User: The target is a limonene-1,2-epoxide hydrolase domain-containing protein from Pseudomonadota: MTRAPFDIIREFLDAWSTGPEPLEKAIRDLFRADTEWINMGLSKTVGPDQALAMGAKFEAAMGYAKITVETLHIAANGNVVLTERMDRLIAADGREIGAFALAGIFELDHDGKLIRWRDYTDPSAVAAIRGH

The starting design is an antibody Fv: VH: EVQLVQSGAEVKKPGSSVKVSCKASGGSFKYYGYSWVRQAPGQGLEWMGGIYLFLDLINYAQKFQGRVTITADESTSTAYMELSSLRSEDTAVYYCARLAGLMGSLGIWGQGTLVTVSS VL: NFMLTQPHSVSESPGKTVTISCTRSSGSILDGLLYWYQQRPGSAPTTVIYRFTYRPSGVPDRFSGSIDSSSNSASLTISGLKTEDEADYYCQSLEQRTMLRVFGGGTKLTVL

Here is the predicted structure of the unmutated complex.
């Protein structure tokens, strides 16, 4: 029996809060070479290498040490998983640098791998964090 | 599985330049950053600079600004460090290292290249 | 610019605990991410702690990292010392915005 899409995505999102090495592993385990990750109106990456590189660029620009992901709501319809999340950028001293409310749509294939991930957030929330 | 193989030892005269190569195996060369670190005999580690291909960035420690040039050739998966105007105090083992993970430690190190500067 | 100062040497008996400090001379120790490396004679360094407190896979849990903001320092602690822990240890800071790195002066650990 294949793991339920709901459980696959919840475990994936939880890995973001555990640190950079578990996060990299989670991305490489879930992503296909052709997985599209789209931050609507902001960026698009294809495959795990581009996703990890974009994450590193974002980390350098924002100056955080880790991200925590709080899943507020999650629901599945077949192989599509819908989420509402609060993602927080945490400095090395534990201070919260900023936070984003996001809605995300994950489309899985029959093997439980990610085909496409679309995130929707308020661009003004991203702009408000820039500069510190 | 990833290995960094550096060019062989060199003996140089003062005032000349040296260029050390660092060939990465294992693919995904473009998506990693690479640093150059030297260690003089009996001394500590000294960071010289790095090339961060995924950030489109090259950066140098202030001490070496103007004398060091770091480049990379993606087609051969090779990073380079060139140090000019060599002096006897530049005698050291020169290491290349690849970042571990995203913005990580210097996780994978080359074998080191001894550069001896003597008159 | 700043320096990272470490004790020149430390020594302790097998089974005991040592702590190696890394003190930043100006600005906050928290202005960059901090790493610890072990270097045995004749070998390239290996990472034992990344981002202040995290252990890479394969590093024994007797290695731990900590921060003391009041002394503007980070520390590497090795408990249950083994003779194989005898090595040079370096801290390193990474300034994320500039991608500049600075090594500490290094500490020679002797296990008696």
């Amino acid at each position: 029996m294949t793991r339920a899409p709901f459980d696959i995505i919840r475990e994936f999102l939880d890995a973001w809060s555990t640190g950079p090495e578990p996060l990299e592993k989670a991305i490489r385990d879930l992503f296909r070479a052709d997985t599209e990750w789209i931050n609507m109106g902001l960026s698009k990456t294809v495959g795990p290498d581009q996703a990890l590189a974009m994450g590193a660029k974002f980390e350098a620009a924002m100056g955080y040490a880790k991200i925590t992901v709080e899943t507020l709501h999650i629901a599945a319809n077949g192989n599509v998983v819908l989420t509402e999340r609060m993602d927080r950028l945490i400095a090395a001293d534990g201070r919260e640098i900023g936070a984003f409310a996001l809605a995300g749509i994950f489309e899985l294939d029959h093997d439980g791998k990610l085909i496409r991930w679309r995130d929707y957030t308020d661009p003004s929330a991203v702009a408000a964090i820039r500069g510190h | 599985e990833v290995q960094l193989v550096q060019s062989g030892a060199e003996v140089k005269k003062p005032g000349s330049s040296v260029k050390v190569s660092c060939k990465a195996s294992g693919g995904s060369f473009k998506y990693y950053g690479y640093s150059w670190v030297r260690q003089a005999p009996g001394q500590g580690l000294e960071w010289m600079g790095g090339i961060y291909l995924f950030l489109d960035l090259i950066n140098y420690a202030q001490k070496f600004q103007g004398r060091v040039t770091i480049t990379a050739d993606e087609s051969t998966s090779t990073a380079y460090m060139e140090l000019s105007s060599l002096r006897s105090e530049d005698t050291a083992v020169y290491y290349c290292a690849r970042l571990a993970g995203l913005m990580g430690s210097l996780g994978i190190w080359g074998q080191g290249t001894l550069v001896t500067v003597s008159s | 610019n700043f320096m990272l100062t470490q004790p020149h040497s430390v020594s302790e008996s097998p089974g005991k605990t040592v702590t190696i400090s890394c003190t930043r001379s100006s600005g906050s120790i928290l202005d960059g991410l901090l790493y610890w490396y072990q270097q045995r004679p004749g070998s390239a360094p290996t990472t034992v702690i990344y981002r202040f407190t995290y252990r890479p896979s394969g590093v024994p849990d007797r290695f731990s990292g900590s921060i003391d903001s009041s002394s503007n320092s980070a520390s590497l602690t090795i408990s249950g010392l083994k003779t194989e822990d005898e090595a040079d240890y370096y801290c390193q800071s990474l300034e994320q915005r500039t991608m500049l790195r600075v090594f500490g002066g290094g500490t020679k650990l002797t296990v008696l």

How does it sit?

Reply: It lies mostly against target helices. Numbering each chain sequentially, VH covers the target stretch from D49 to E59. VL R51 and Q96 also reach target E59, while other VL residues meet target P20, E21, A92 and D93. All structures and binding effects here are predictions, not measurements, and may be mistaken.

User: What does VL R97S do?

Reply: It comes out about level in the prediction, so the parent stays. The arginine only grazes target A60, and serine makes no lasting contact. VL Q96 loses its hydrogen bond to target E59 at no apparent cost.

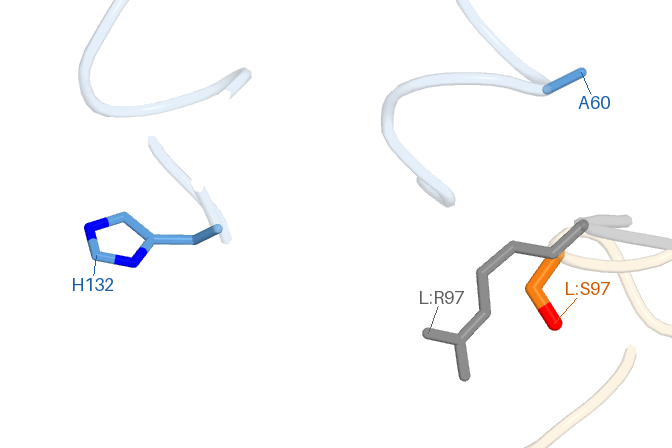
VL R97S near target A60 and H132, with the old side chain gray, the new one orange and target residues blue. In every panel, a dashed line is a polar contact in that particular model; some don't hold up in repeat predictions, and the text doesn't count them.

User: And VL R51I?

Reply: This mutant is far less likely to bind, by the model. Arginine rests on target P20, forms a salt bridge with E59 and hydrogen-bonds to the A65 backbone. Isoleucine cannot make those polar links, which may be why the mutant has no reliable placement.

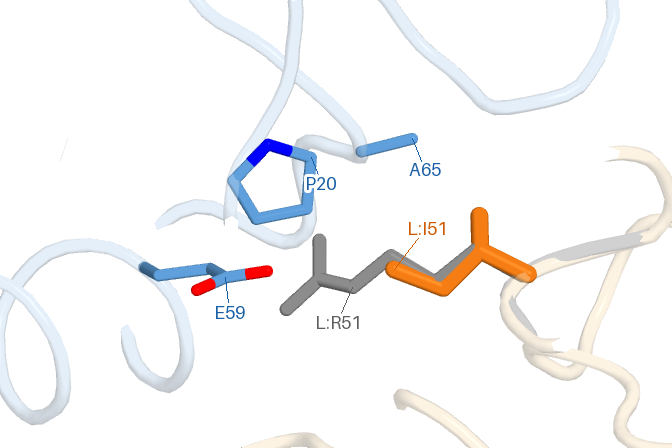
VL R51I laid onto the parent's pose, with target P20, E59 and A65.

User: What about VL G32N/P56K?

Reply: The pair comes out ahead in the prediction and becomes the parent. VL position 32 has no stable contact either way, while the lysine turns proline's glancing touch on target E21 into a salt bridge. VH S28, Y31 and Y32 also gain contacts around target D49 and A53. Charge pairing is a plausible cause, though this mutant cannot separate the swaps.

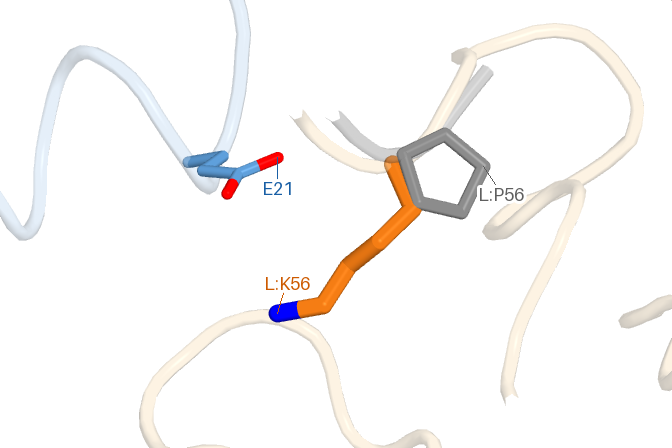
VL P56K beside target E21.

User: How does VL Y50N fare?

Reply: By the model it is more likely to bind, and it is carried forward. The framework tyrosine lies against target P20 and E21 and hydrogen-bonds to the E21 backbone, whereas asparagine only brushes them. Meanwhile VH M103 gains target A56, and VL L30 gains target A92. The local losses don't explain the gain; perhaps a smaller residue lets the loops settle.

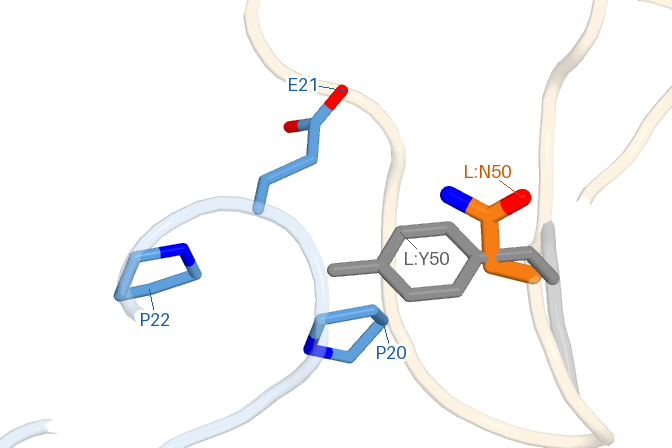
VL Y50N with target P20, E21 and P22.

User: What happens with VL Q96L?

Reply: It falls far behind in the prediction. Glutamine sits against target G63 and hydrogen-bonds to the Y64 backbone. Leucine has no polar group to offer that loop, and no dependable binding arrangement emerges.

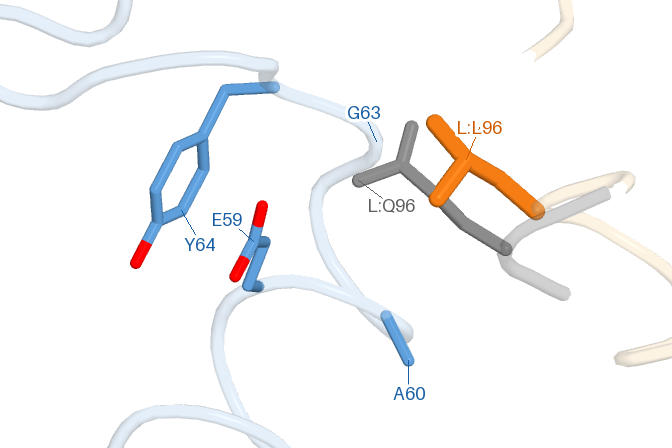
VL Q96L with target E59, A60, G63 and Y64.

User: And VL K56P?

Reply: Restoring proline makes binding less likely, by the model, so lysine stays. The salt bridge to target E21 goes, along with hydrogen bonds from VH Y31 to target Q50 and VH Y32 to target D49. This isolates the lysine and supports its part in the earlier gain.

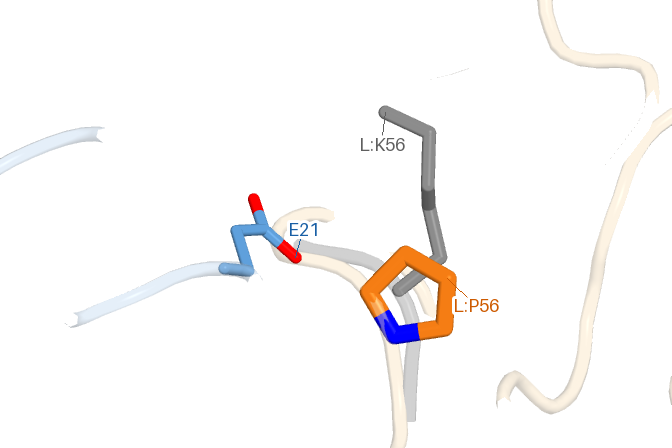
VL K56P beside target E21.

User: What does VL S57H do?

Reply: The prediction puts it behind the parent. Both residues keep a backbone hydrogen bond with target E21, but serine's additional bond is lost. Its small hydroxyl probably suits the glutamate better than a bulky ring does.

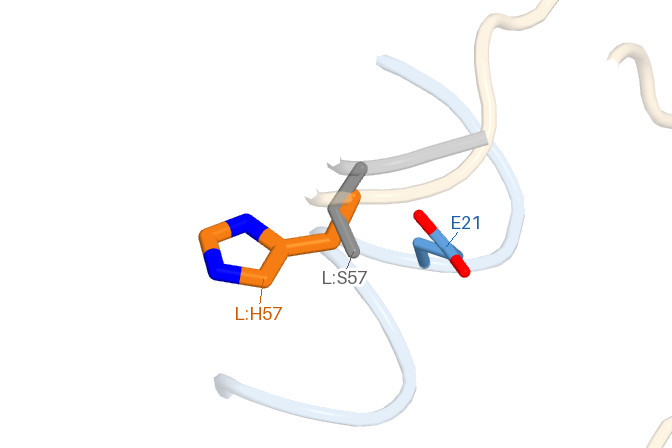
VL S57H beside target E21.

User: How about VL Q96I?

Reply: It comes out behind in the prediction. Isoleucine still meets target G63 but drops the hydrogen bond to the Y64 backbone. Together with the leucine mutant, this suggests the amide matters, though the contacts don't explain why leucine costs more.

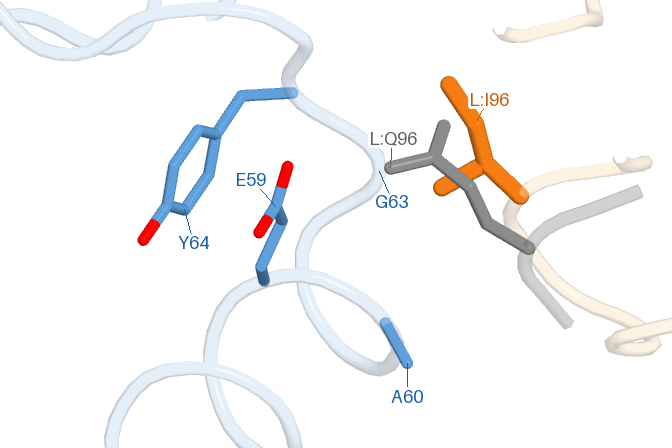
VL Q96I with target E59, A60, G63 and Y64.

User: And VH G101L?

Reply: This mutant is more likely to bind, by the model, and becomes the parent. Where glycine has no lasting contact, leucine nestles against target L52, A53 and A56, plausibly covering a nonpolar helix face. Its neighbours shift: VH L55 gains target A60, VH L102 gains target E24, VH F54 leaves target A53, and VH M103 trades target A56 and E59 for P20.

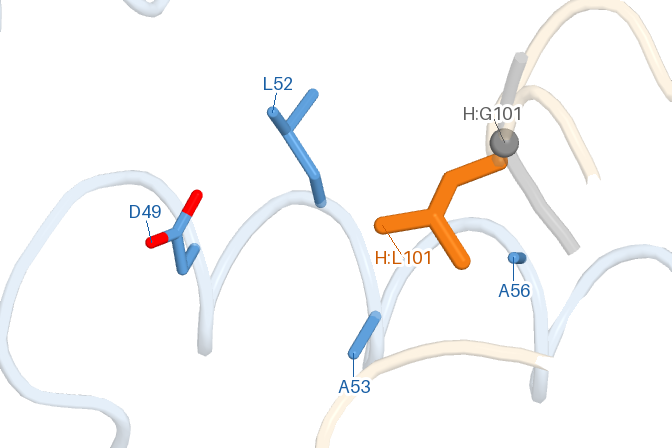
VH G101L with target D49, L52, A53 and A56.

User: What about VL L33F?

Reply: It lands behind the new parent in the prediction. Either side chain touches target A65, but VH L55 loses target A60. The larger ring may nudge the Fv without adding a contact of its own.

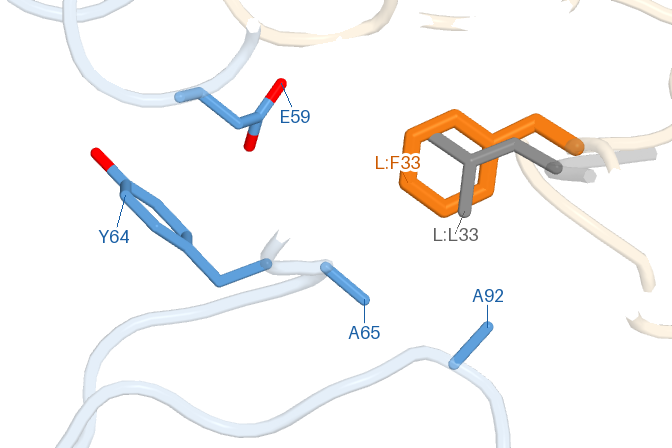
VL L33F with target E59, Y64, A65 and A92.

User: How does VL R97K fare?

Reply: Binding is about as likely as before, by the model, and the parent keeps arginine. Both residues just skim target A60 and A61. VH L55 loses target A60 here too, so that loss alone probably doesn't explain the phenylalanine result.

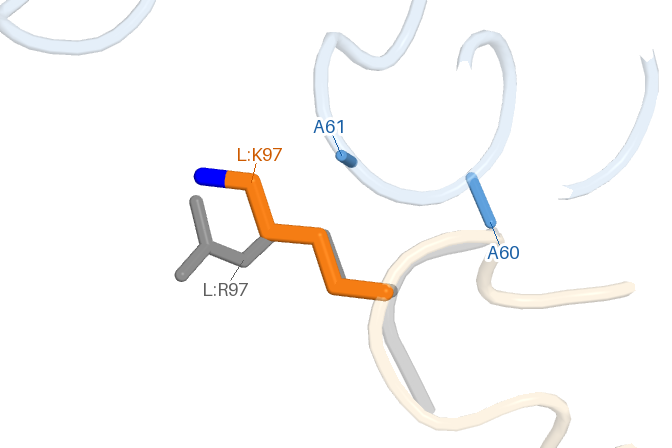
VL R97K with target A60 and A61.

User: What happens with VH S28Y/VL K56N?

Reply: The prediction places it far behind, with no trustworthy pose. In the parent, the serine touches and hydrogen-bonds to target D49, and the lysine pairs with target E21. Tyrosine may crowd its site and asparagine lacks the charge, but their shares of the loss are unknown.

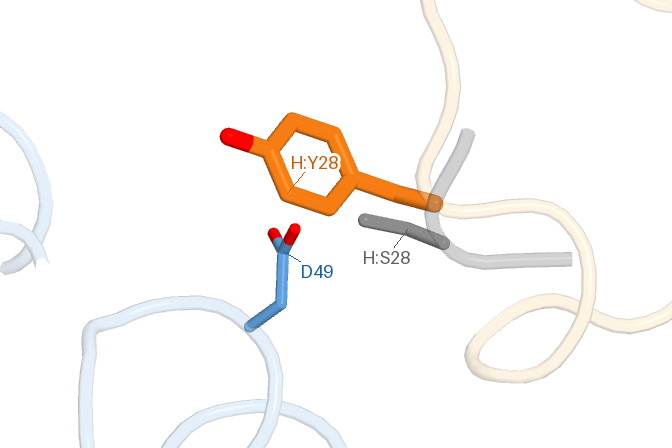
VH S28Y beside target D49.

User: And VL L30R?

Reply: By the model, it is far less likely to bind. Leucine leans on target D93, and although arginine might seem a natural partner for aspartate, the mutant cannot be placed with confidence. The site may lack room for a long, charged side chain.

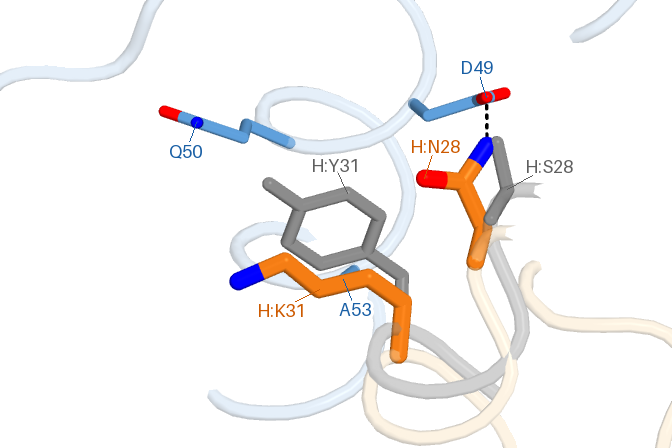
VL L30R with target A92 and D93.

User: What does VH S28N/Y31K do?

Reply: It ends up far behind in the prediction. Asparagine preserves serine's contacts with target D49. Lysine still touches target Q50 and A53, but loses tyrosine's contact with D49 and hydrogen bond to Q50. The salt bridge from VL K56 to target E21 also disappears. Losing the ring may matter, but neither swap is tested alone.

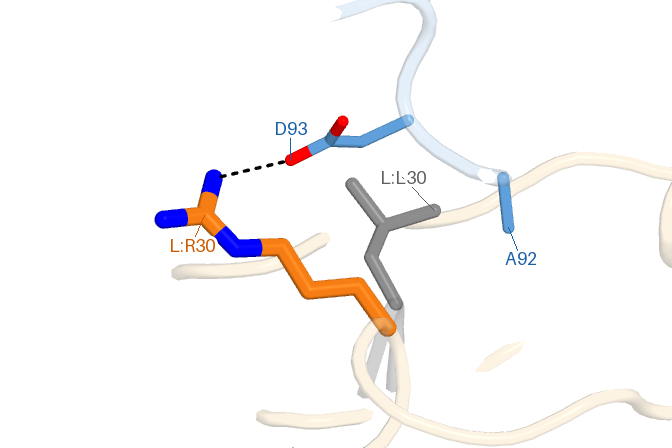
VH S28N/Y31K with target D49, Q50 and A53.

User: How about VH Y31Q/F54D?

Reply: Binding becomes far less likely, by the model. Glutamine keeps only target A53, giving up D49 and Q50. Aspartate keeps phenylalanine's contact with target K57 but not A56, and forms no salt bridge. VH L55 and L101 lose target A60 and A56, respectively. Smaller polar residues seem to cover this helix poorly.

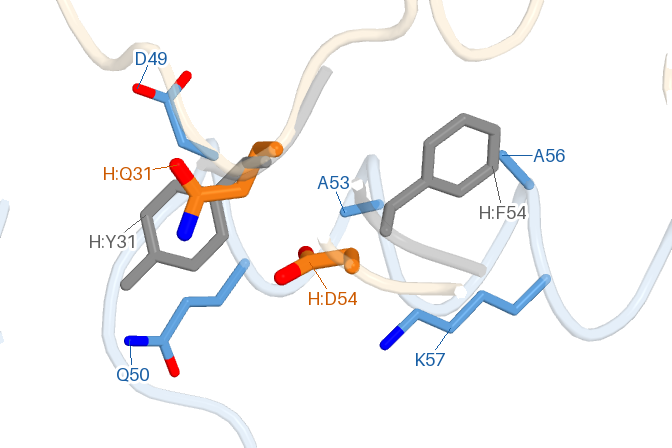
VH Y31Q/F54D with target D49, Q50, A53, A56 and K57.

User: And VH Y31H/F54M?

Reply: This pair comes out far behind in the prediction. Histidine retains only target A53, and methionine merely grazes A53 and K57. VH L101 loses target A56, and VL K56 loses its salt bridge. Even these milder swaps apparently cannot replace the original rings together, though either could be responsible.

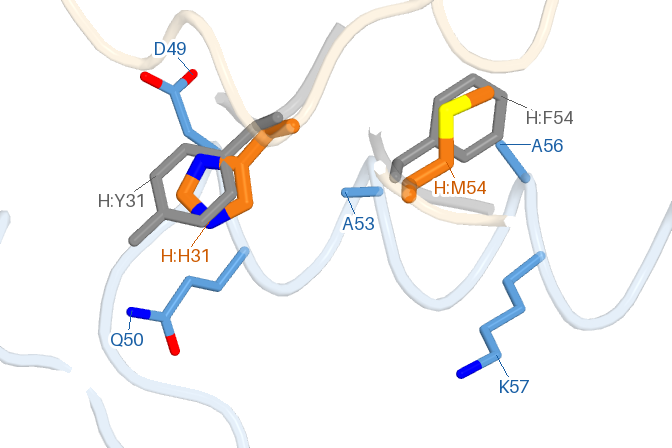
VH Y31H/F54M with target D49, Q50, A53, A56 and K57.

User: Which design is best overall?

Reply: The one carrying VH G101L and VL G32N/Y50N/P56K, which comes out far ahead of the start in the prediction and has a confidently modelled interface.

Its sequence is: VH: EVQLVQSGAEVKKPGSSVKVSCKASGGSFKYYGYSWVRQAPGQGLEWMGGIYLFLDLINYAQKFQGRVTITADESTSTAYMELSSLRSEDTAVYYCARLALLMGSLGIWGQGTLVTVSS VL: NFMLTQPHSVSESPGKTVTISCTRSSGSILDNLLYWYQQRPGSAPTTVINRFTYRKSGVPDRFSGSIDSSSNSASLTISGLKTEDEADYYCQSLEQRTMLRVFGGGTKLTVL

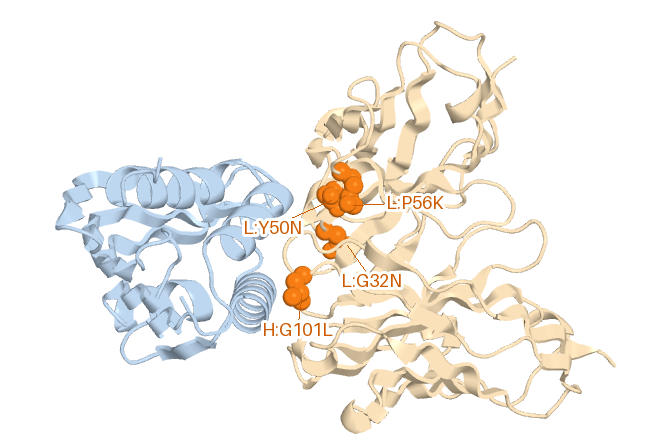
The final complex, with the target pale blue, the binder pale orange and side chains that differ from the start as orange spheres.

User: What does this target want from a binder?

Reply: The predictions favor nonpolar cover for target L52, A53 and A56, from leucines at VH 101 and 102, flanked by aromatic VH Y31 and F54. Around that patch they favor specific polar partners: VL R51 for target E59, VL K56 and S57 for target E21, and VL Q96 for the target Y64 backbone. Asparagine is preferred to tyrosine at VL 50, while VL 97 tolerates serine or lysine.

They disfavor hydrophobic replacements at VL 51 or 96, removing the charge at VL 56, larger side chains at VL 30, 33 or 57, and replacing VH Y31 and F54 together.